# Interface replacements in a minibinder against an SCP2 domain-containing protein

A phenylalanine set among methionines distinguishes this site on an SCP2 domain-containing protein from Actinomycetota. Together they form a hydrophobic patch, bordered by backbone groups available for hydrogen bonding. All structures and binding effects described here are computed, not measured.

Target sequence: MEVFVSGDVGVKEYFEDFVPRLFQEQAAKSPASGMEGTVFTAEFDIADGTEQIYGITVKDGKELDVQEGPLDNPLVKIKLPEDVWRKAVTGKMGGAVDMFTDTGQMANRQRFEALKSTQGTMNLVLSLSDGFVANIKIIMNGAETPSVTFRATVEDWAKIATGELAGTAAFMSGKLKMDGDMSFAMALGNLMS

Starting binder sequence: MSEEKKEIEKEVRKFFEKIIEELKPNPSKKERKELFNRFMHKLQETEALQKLRKSNLSDKEKWNEFKRLGKKVKEEVKKEQQ

Structure prediction before any mutation:
């Protein structure tokens, strides 16, 4: 099953219909193991003005629930404008946003435990080749501070997120720029690896 | 991430830890964060780093030059503390 949708799929249809189907198909191919007793929660806030809010809960890495509206104290809250969201889900950002669309990444016990102990906000400012700039805010465990902003092209960020390009090498070459709490940036490197 | 990339990241962290200890021996957790942030912000503002980033040097050569630049920035930060 393709992980991207066509440009005419709405936010509600994506979260209520597509995400459960994608989760079920990916779980059938790669059943989760080692996730017993875990509860992963993510809230997606799309558009900063009139917000379309969806909550996703995954129990034991195997049972998905999608609800319209906010979650109580989600592990992660992801805020992005609707046009950024649409580019992400239609494949216009390549692998740069796989952490949000690849449900197999949710079935990683070590990452789950690291996320539970991470408090702060990461801002992503990703440049596309056509001049569009995607702003994505990721709030971990409800904490606005510490915070850091990462700036990169979509292509370079994809390489950093997959481990093809080490974050330190990206920083030294200028492919990754950081502003804010640099100690937090280092902690996030461990979480995303 | 490959074992080689993990070893490089460990070496980078050790380098930064050494820089901070040289700025203040036995720093508190809070002091360590403040010094690291000050060092990194000053480093990012240098023209030398921008020139290094645009160079055609190999990754190994860039790492060696980065270490030299880092030591120079450390001395500048140390002078500002006086």

The binder is helical and 82 residues long, so every residue numbered above 82 belongs to the target. Each variant is built from, and compared with, the best design so far, called the reference.

## Helix 2 and its supporting contacts

The V12Q+F36L+N37L+F66I variant is predicted to be strongly detrimental. In the starting binder, V12 rests against target T168, F36 covers M182, S183 and M186, N37 hydrogen-bonds to the M182 backbone, and F66 meets F171 and M172. The variant cannot be placed reliably on the target, and no single replacement can be blamed.

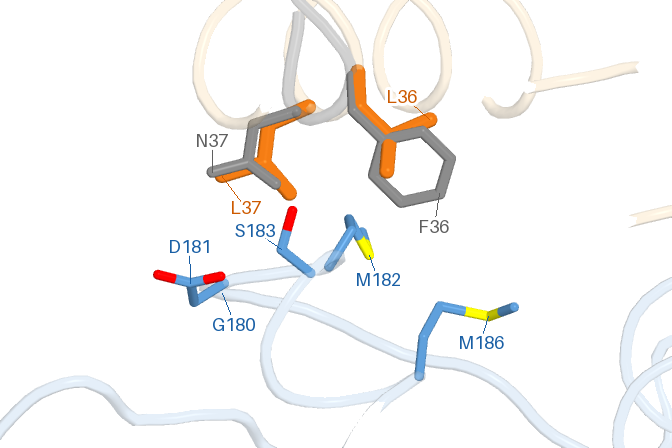
N37L and F36L are overlaid on the reference pose near target M182, S183 and M186, with old side chains gray, new ones orange and target residues blue. Only one of the repeated predictions is pictured each time, with dashes for its possible hydrogen bonds; the text follows the consensus of the predictions, so the two can differ.

With N37H alone, predicted affinity is far lower than that of the reference, and the binding mode is again uncertain. The compact asparagine amide probably reaches the target M182 backbone with a geometry that the larger imidazole cannot reproduce.

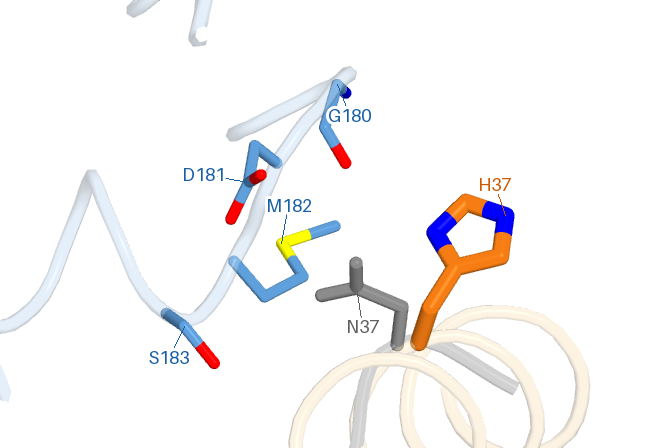
N37H is overlaid on the reference pose beside target G180 to S183.

K5E+H41Y+F66L seems, in the prediction, to hurt binding. In the reference, K5 and H41 bond to the backbones of target E164 and G180, respectively, while F66 lies on the hydrophobic patch. A glutamate near E164 could be repelled, but the variant has no dependable placement and the replacements cannot be separated.

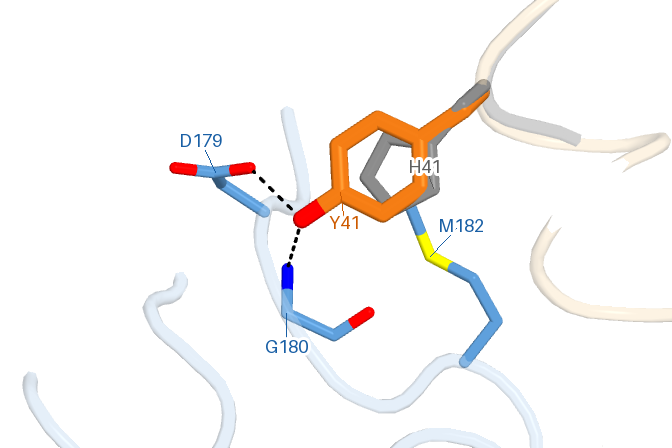
H41Y is shown with target D179, G180 and M182.

After K33G, the binder is expected to bind about as before. Glycine only grazes target S183, where lysine made close contact, and binder Q44 loses its bond to the M178 backbone. Neither interaction appears essential, and the starting design remains the reference.

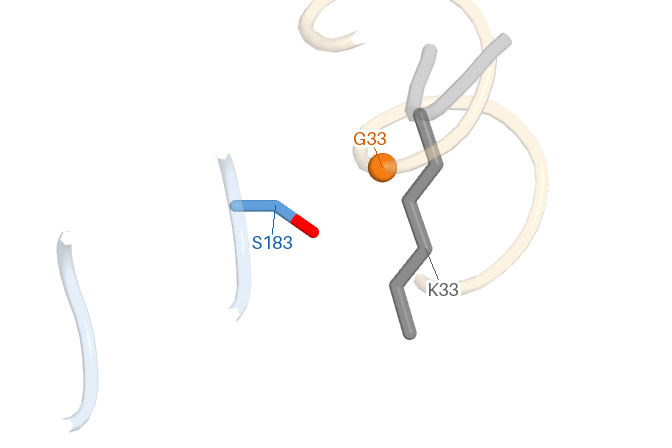
K33G is shown beside target S183.

## Helix 1 and the surroundings of target F171

The computed effect of E9H on binding is neutral. Glutamate only brushes target A166 and T168, and histidine makes no lasting contact, so there is apparently little to lose in this background. The replacement is not retained.

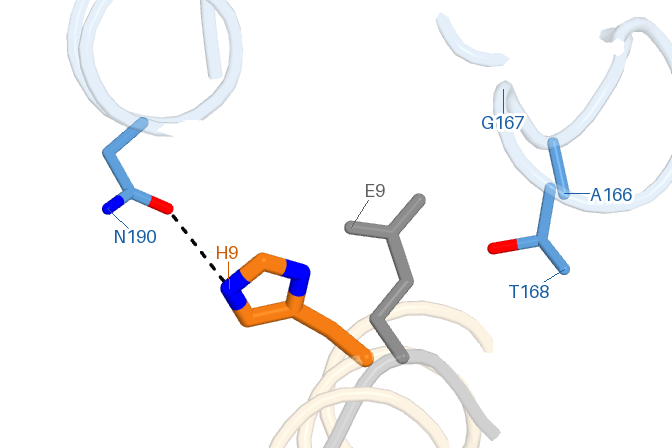
E9H is shown with target A166, G167, T168 and N190.

In silico, the affinity of M1L+K5A+E9Y+R53N declines sharply relative to the reference. M1 and E9 make only marginal contacts beforehand, whereas K5 bonds to the target E164 backbone, and R53 bonds to the F171 backbone while lying against S173 and G174. Shortening those side chains may break the bonds, although the variant's position is too uncertain to tell.

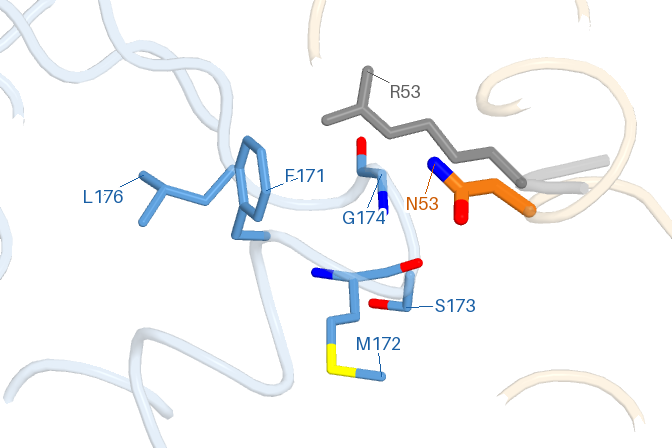
R53N is shown with target F171 to G174 and L176.

The Q44V variant is predicted to be beneficial and becomes the reference. Valine gives up the hydrogen bond to the target M178 backbone, keeps contact with F171 and adds M182. With methionine at binder position 40, a small nonpolar side chain seems to suit this greasy surface better than an amide.

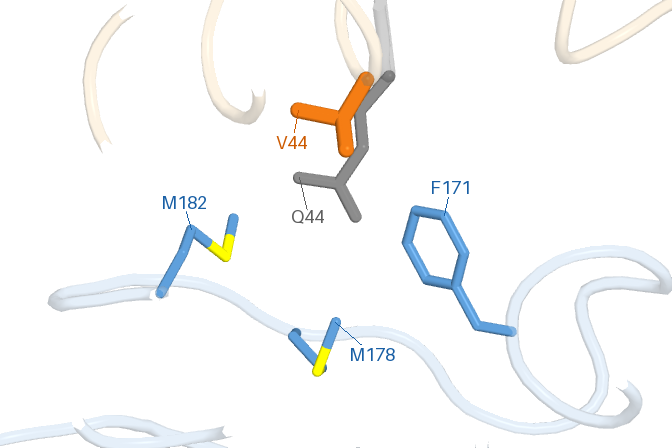
Q44V is shown with target F171, M178 and M182.

For K5Q, modelled affinity is higher than that of the reference, and the replacement is carried forward. K5 by now only skims target G163 and E164, and glutamine sits just as lightly against E164 and A166. These contacts do not explain the gain.

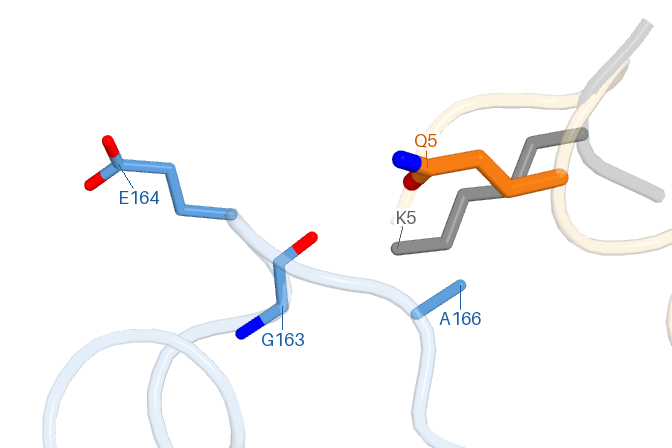
K5Q is shown with target G163, E164 and A166.

## The methionine patch and its polar edges

M40F seems, by computation, to hurt binding severely. Phenylalanine keeps the contacts with target F171 and M182 and also reaches M178, but binder H41 no longer rests on G180, nor V44 on M182. The rigid ring may displace its neighbours in this background, where flexible methionine fits among them.

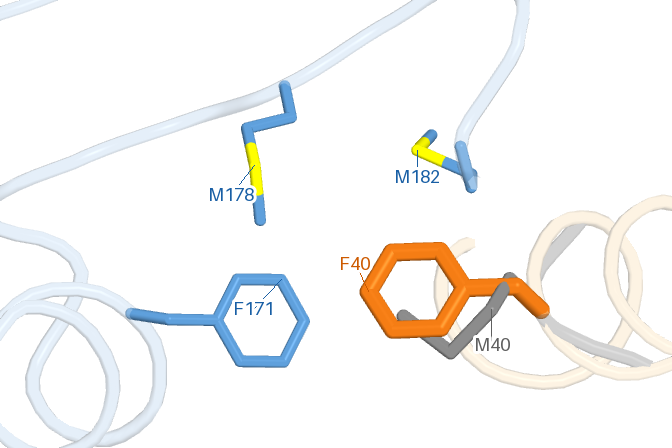
M40F is shown with target F171, M178 and M182.

After R13K+K33R+R53Q, the binder is expected to bind more tightly, and all three replacements are retained. Position 13 has no persistent target contact with either side chain. R33 stays against S183, bonds to it through its own backbone and forms a salt bridge with D181. Q53 preserves the F171 backbone bond and the contacts with S173 and G174, and adds M172. Either interface replacement could account for the gain.

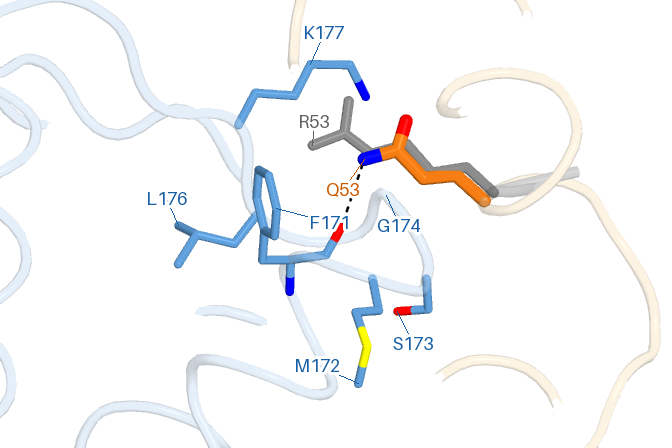
R53Q is shown with target F171 to G174, L176 and K177.

The predicted effect of F36W on binding is strongly detrimental. Tryptophan still covers target M182, S183 and M186 and adds a bond to the M182 backbone, while binder N37 gains contact with D181. The contacts do not explain the loss, though the bulkier indole may strain the fit.

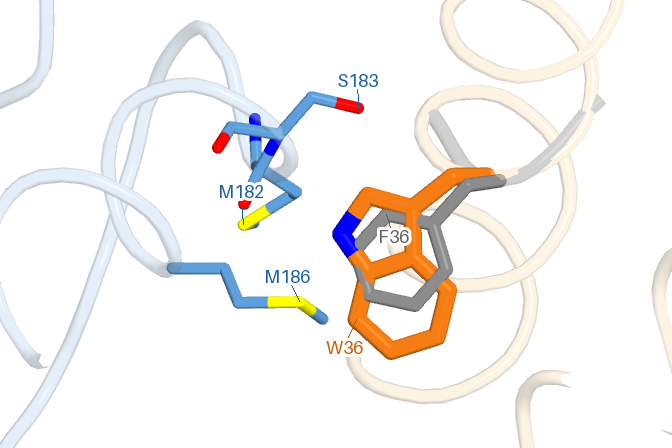
F36W is shown with target M182, S183 and M186.

In silico, the affinity of N37L falls far below that of the reference. N37 here bonds to the backbones of target M182 and S183, and the variant finds no well-defined binding mode. Leucine is similar in size but its side chain cannot hydrogen-bond, which suggests that the amide itself matters.

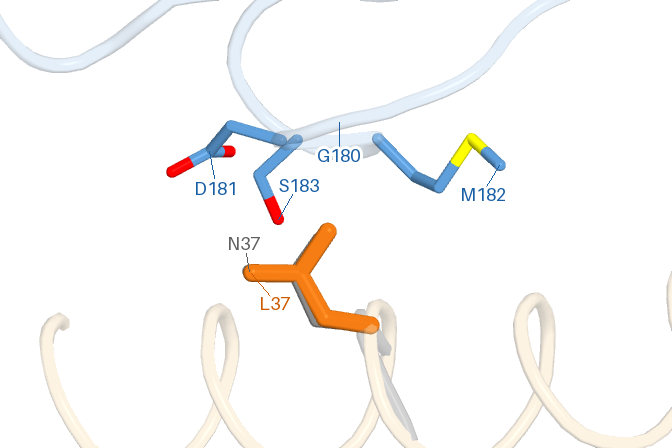
N37L is overlaid on the reference pose beside target G180 to S183.

## The rim and centre of the interface

The Q5Y+E9F+Q53R variant is computed to be highly detrimental. Y5 settles against target L165 and A166, where Q5 only skimmed E164 and A166. E9, which now contacts A166 and hydrogen-bonds to the side chain and backbone of T168, gives way to a phenylalanine that merely grazes N190. R53 keeps the F171 backbone bond but loses M172. Losing the T168 bonds plausibly contributes, but is not tested alone.

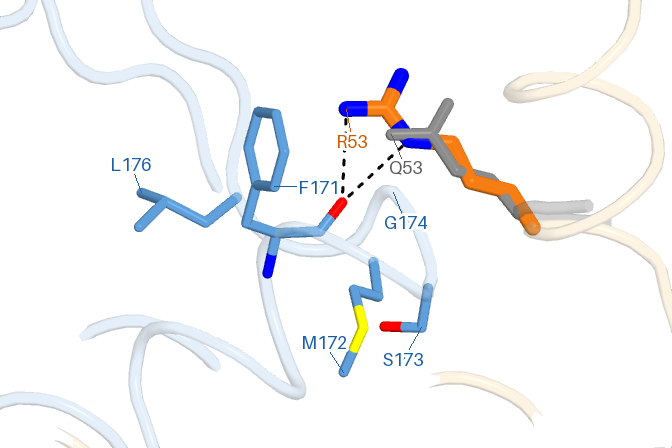
Q53R is shown with target F171 to G174 and L176.

With I8M+N37Y+Q53R+K62N, predicted affinity is much lower than that of the reference. Beforehand, I8 and K62 lightly touch target M172, K62 also brushes S183, and N37 and Q53 bond to the target backbone. No reliable arrangement emerges for the variant. N37Y is a likely contributor, given the single replacements at that position.

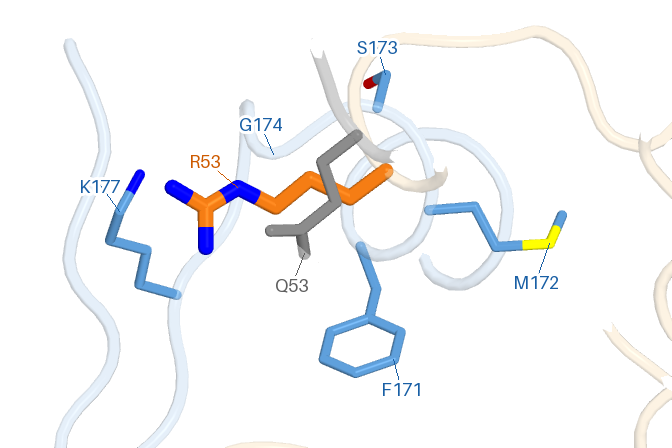
Q53R is overlaid on the reference pose near target F171 to G174 and K177.

F15Y+M40F+V44Q+K71Q seems, in the prediction, to help binding, and becomes the reference. Positions 15 and 71 make no sustained target contact before or after. F40 adds M178 to its contacts with F171 and M182, while Q44 keeps F171 and relinquishes M182. Elsewhere, N37 gains a bond to S183 and K62 settles against M172. H41 loses its G180 backbone bond, Q53 its S183 contact and F66 its F171 contact.

M40F, predicted to be very harmful alone, is therefore tolerated in this combination. Flexible glutamine, one helical turn away, may accommodate the ring better than branched valine does, although the other replacements could also contribute.

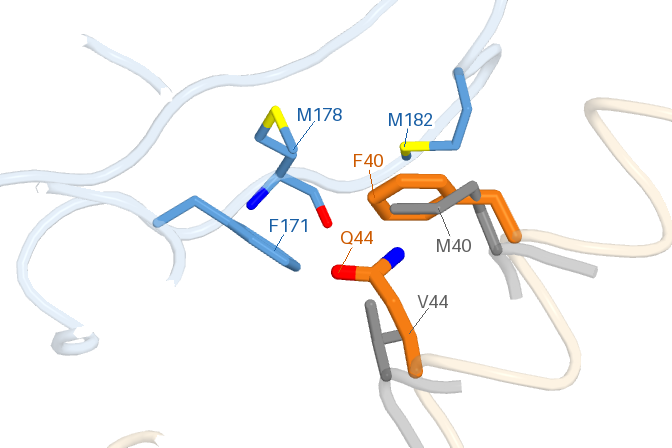
M40F and V44Q are shown with target F171, M178 and M182.

## The assembled interface

This last variant is the best overall, with a confidently modelled interface and far better predicted binding than the start. It carries K5Q+R13K+F15Y+K33R+M40F+R53Q+K71Q, position 44 having returned to glutamine.

Final binder sequence: MSEEQKEIEKEVKKYFEKIIEELKPNPSKKERRELFNRFFHKLQETEALQKLQKSNLSDKEKWNEFKRLGQKVKEEVKKEQQ

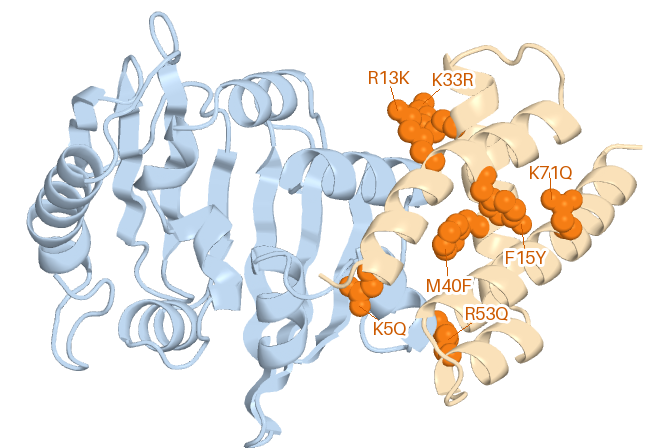
The final complex shows the target in pale blue and the binder in pale orange, with side chains that differ from the start as orange spheres.

The predictions favor a hydrophobic centre held in place by hydrogen bonds to the target backbone. The clearest preferences are asparagine at binder position 37, bonding to target M182 and S183, and phenylalanine at 36, covering M182, S183 and M186. Positions 40 and 44 face F171 and appear best chosen together: methionine with valine, or phenylalanine with glutamine as in the final design. Aromatic W63 and F66 cover target M172, although neither is tested alone.

At the rim, the favored designs carry polar side chains: glutamine at 5 near target A166, glutamate at 9 bonding to T168, arginine at 33 beside S183, and glutamine at 53 bonding to the F171 backbone. Of these, only glutamine at 5 shows a predicted gain in isolation. The predictions argue against histidine, leucine and probably tyrosine at 37, tryptophan at 36, and phenylalanine at 40 without accompanying changes. Extra contacts from a larger side chain do not by themselves improve predicted binding at this site.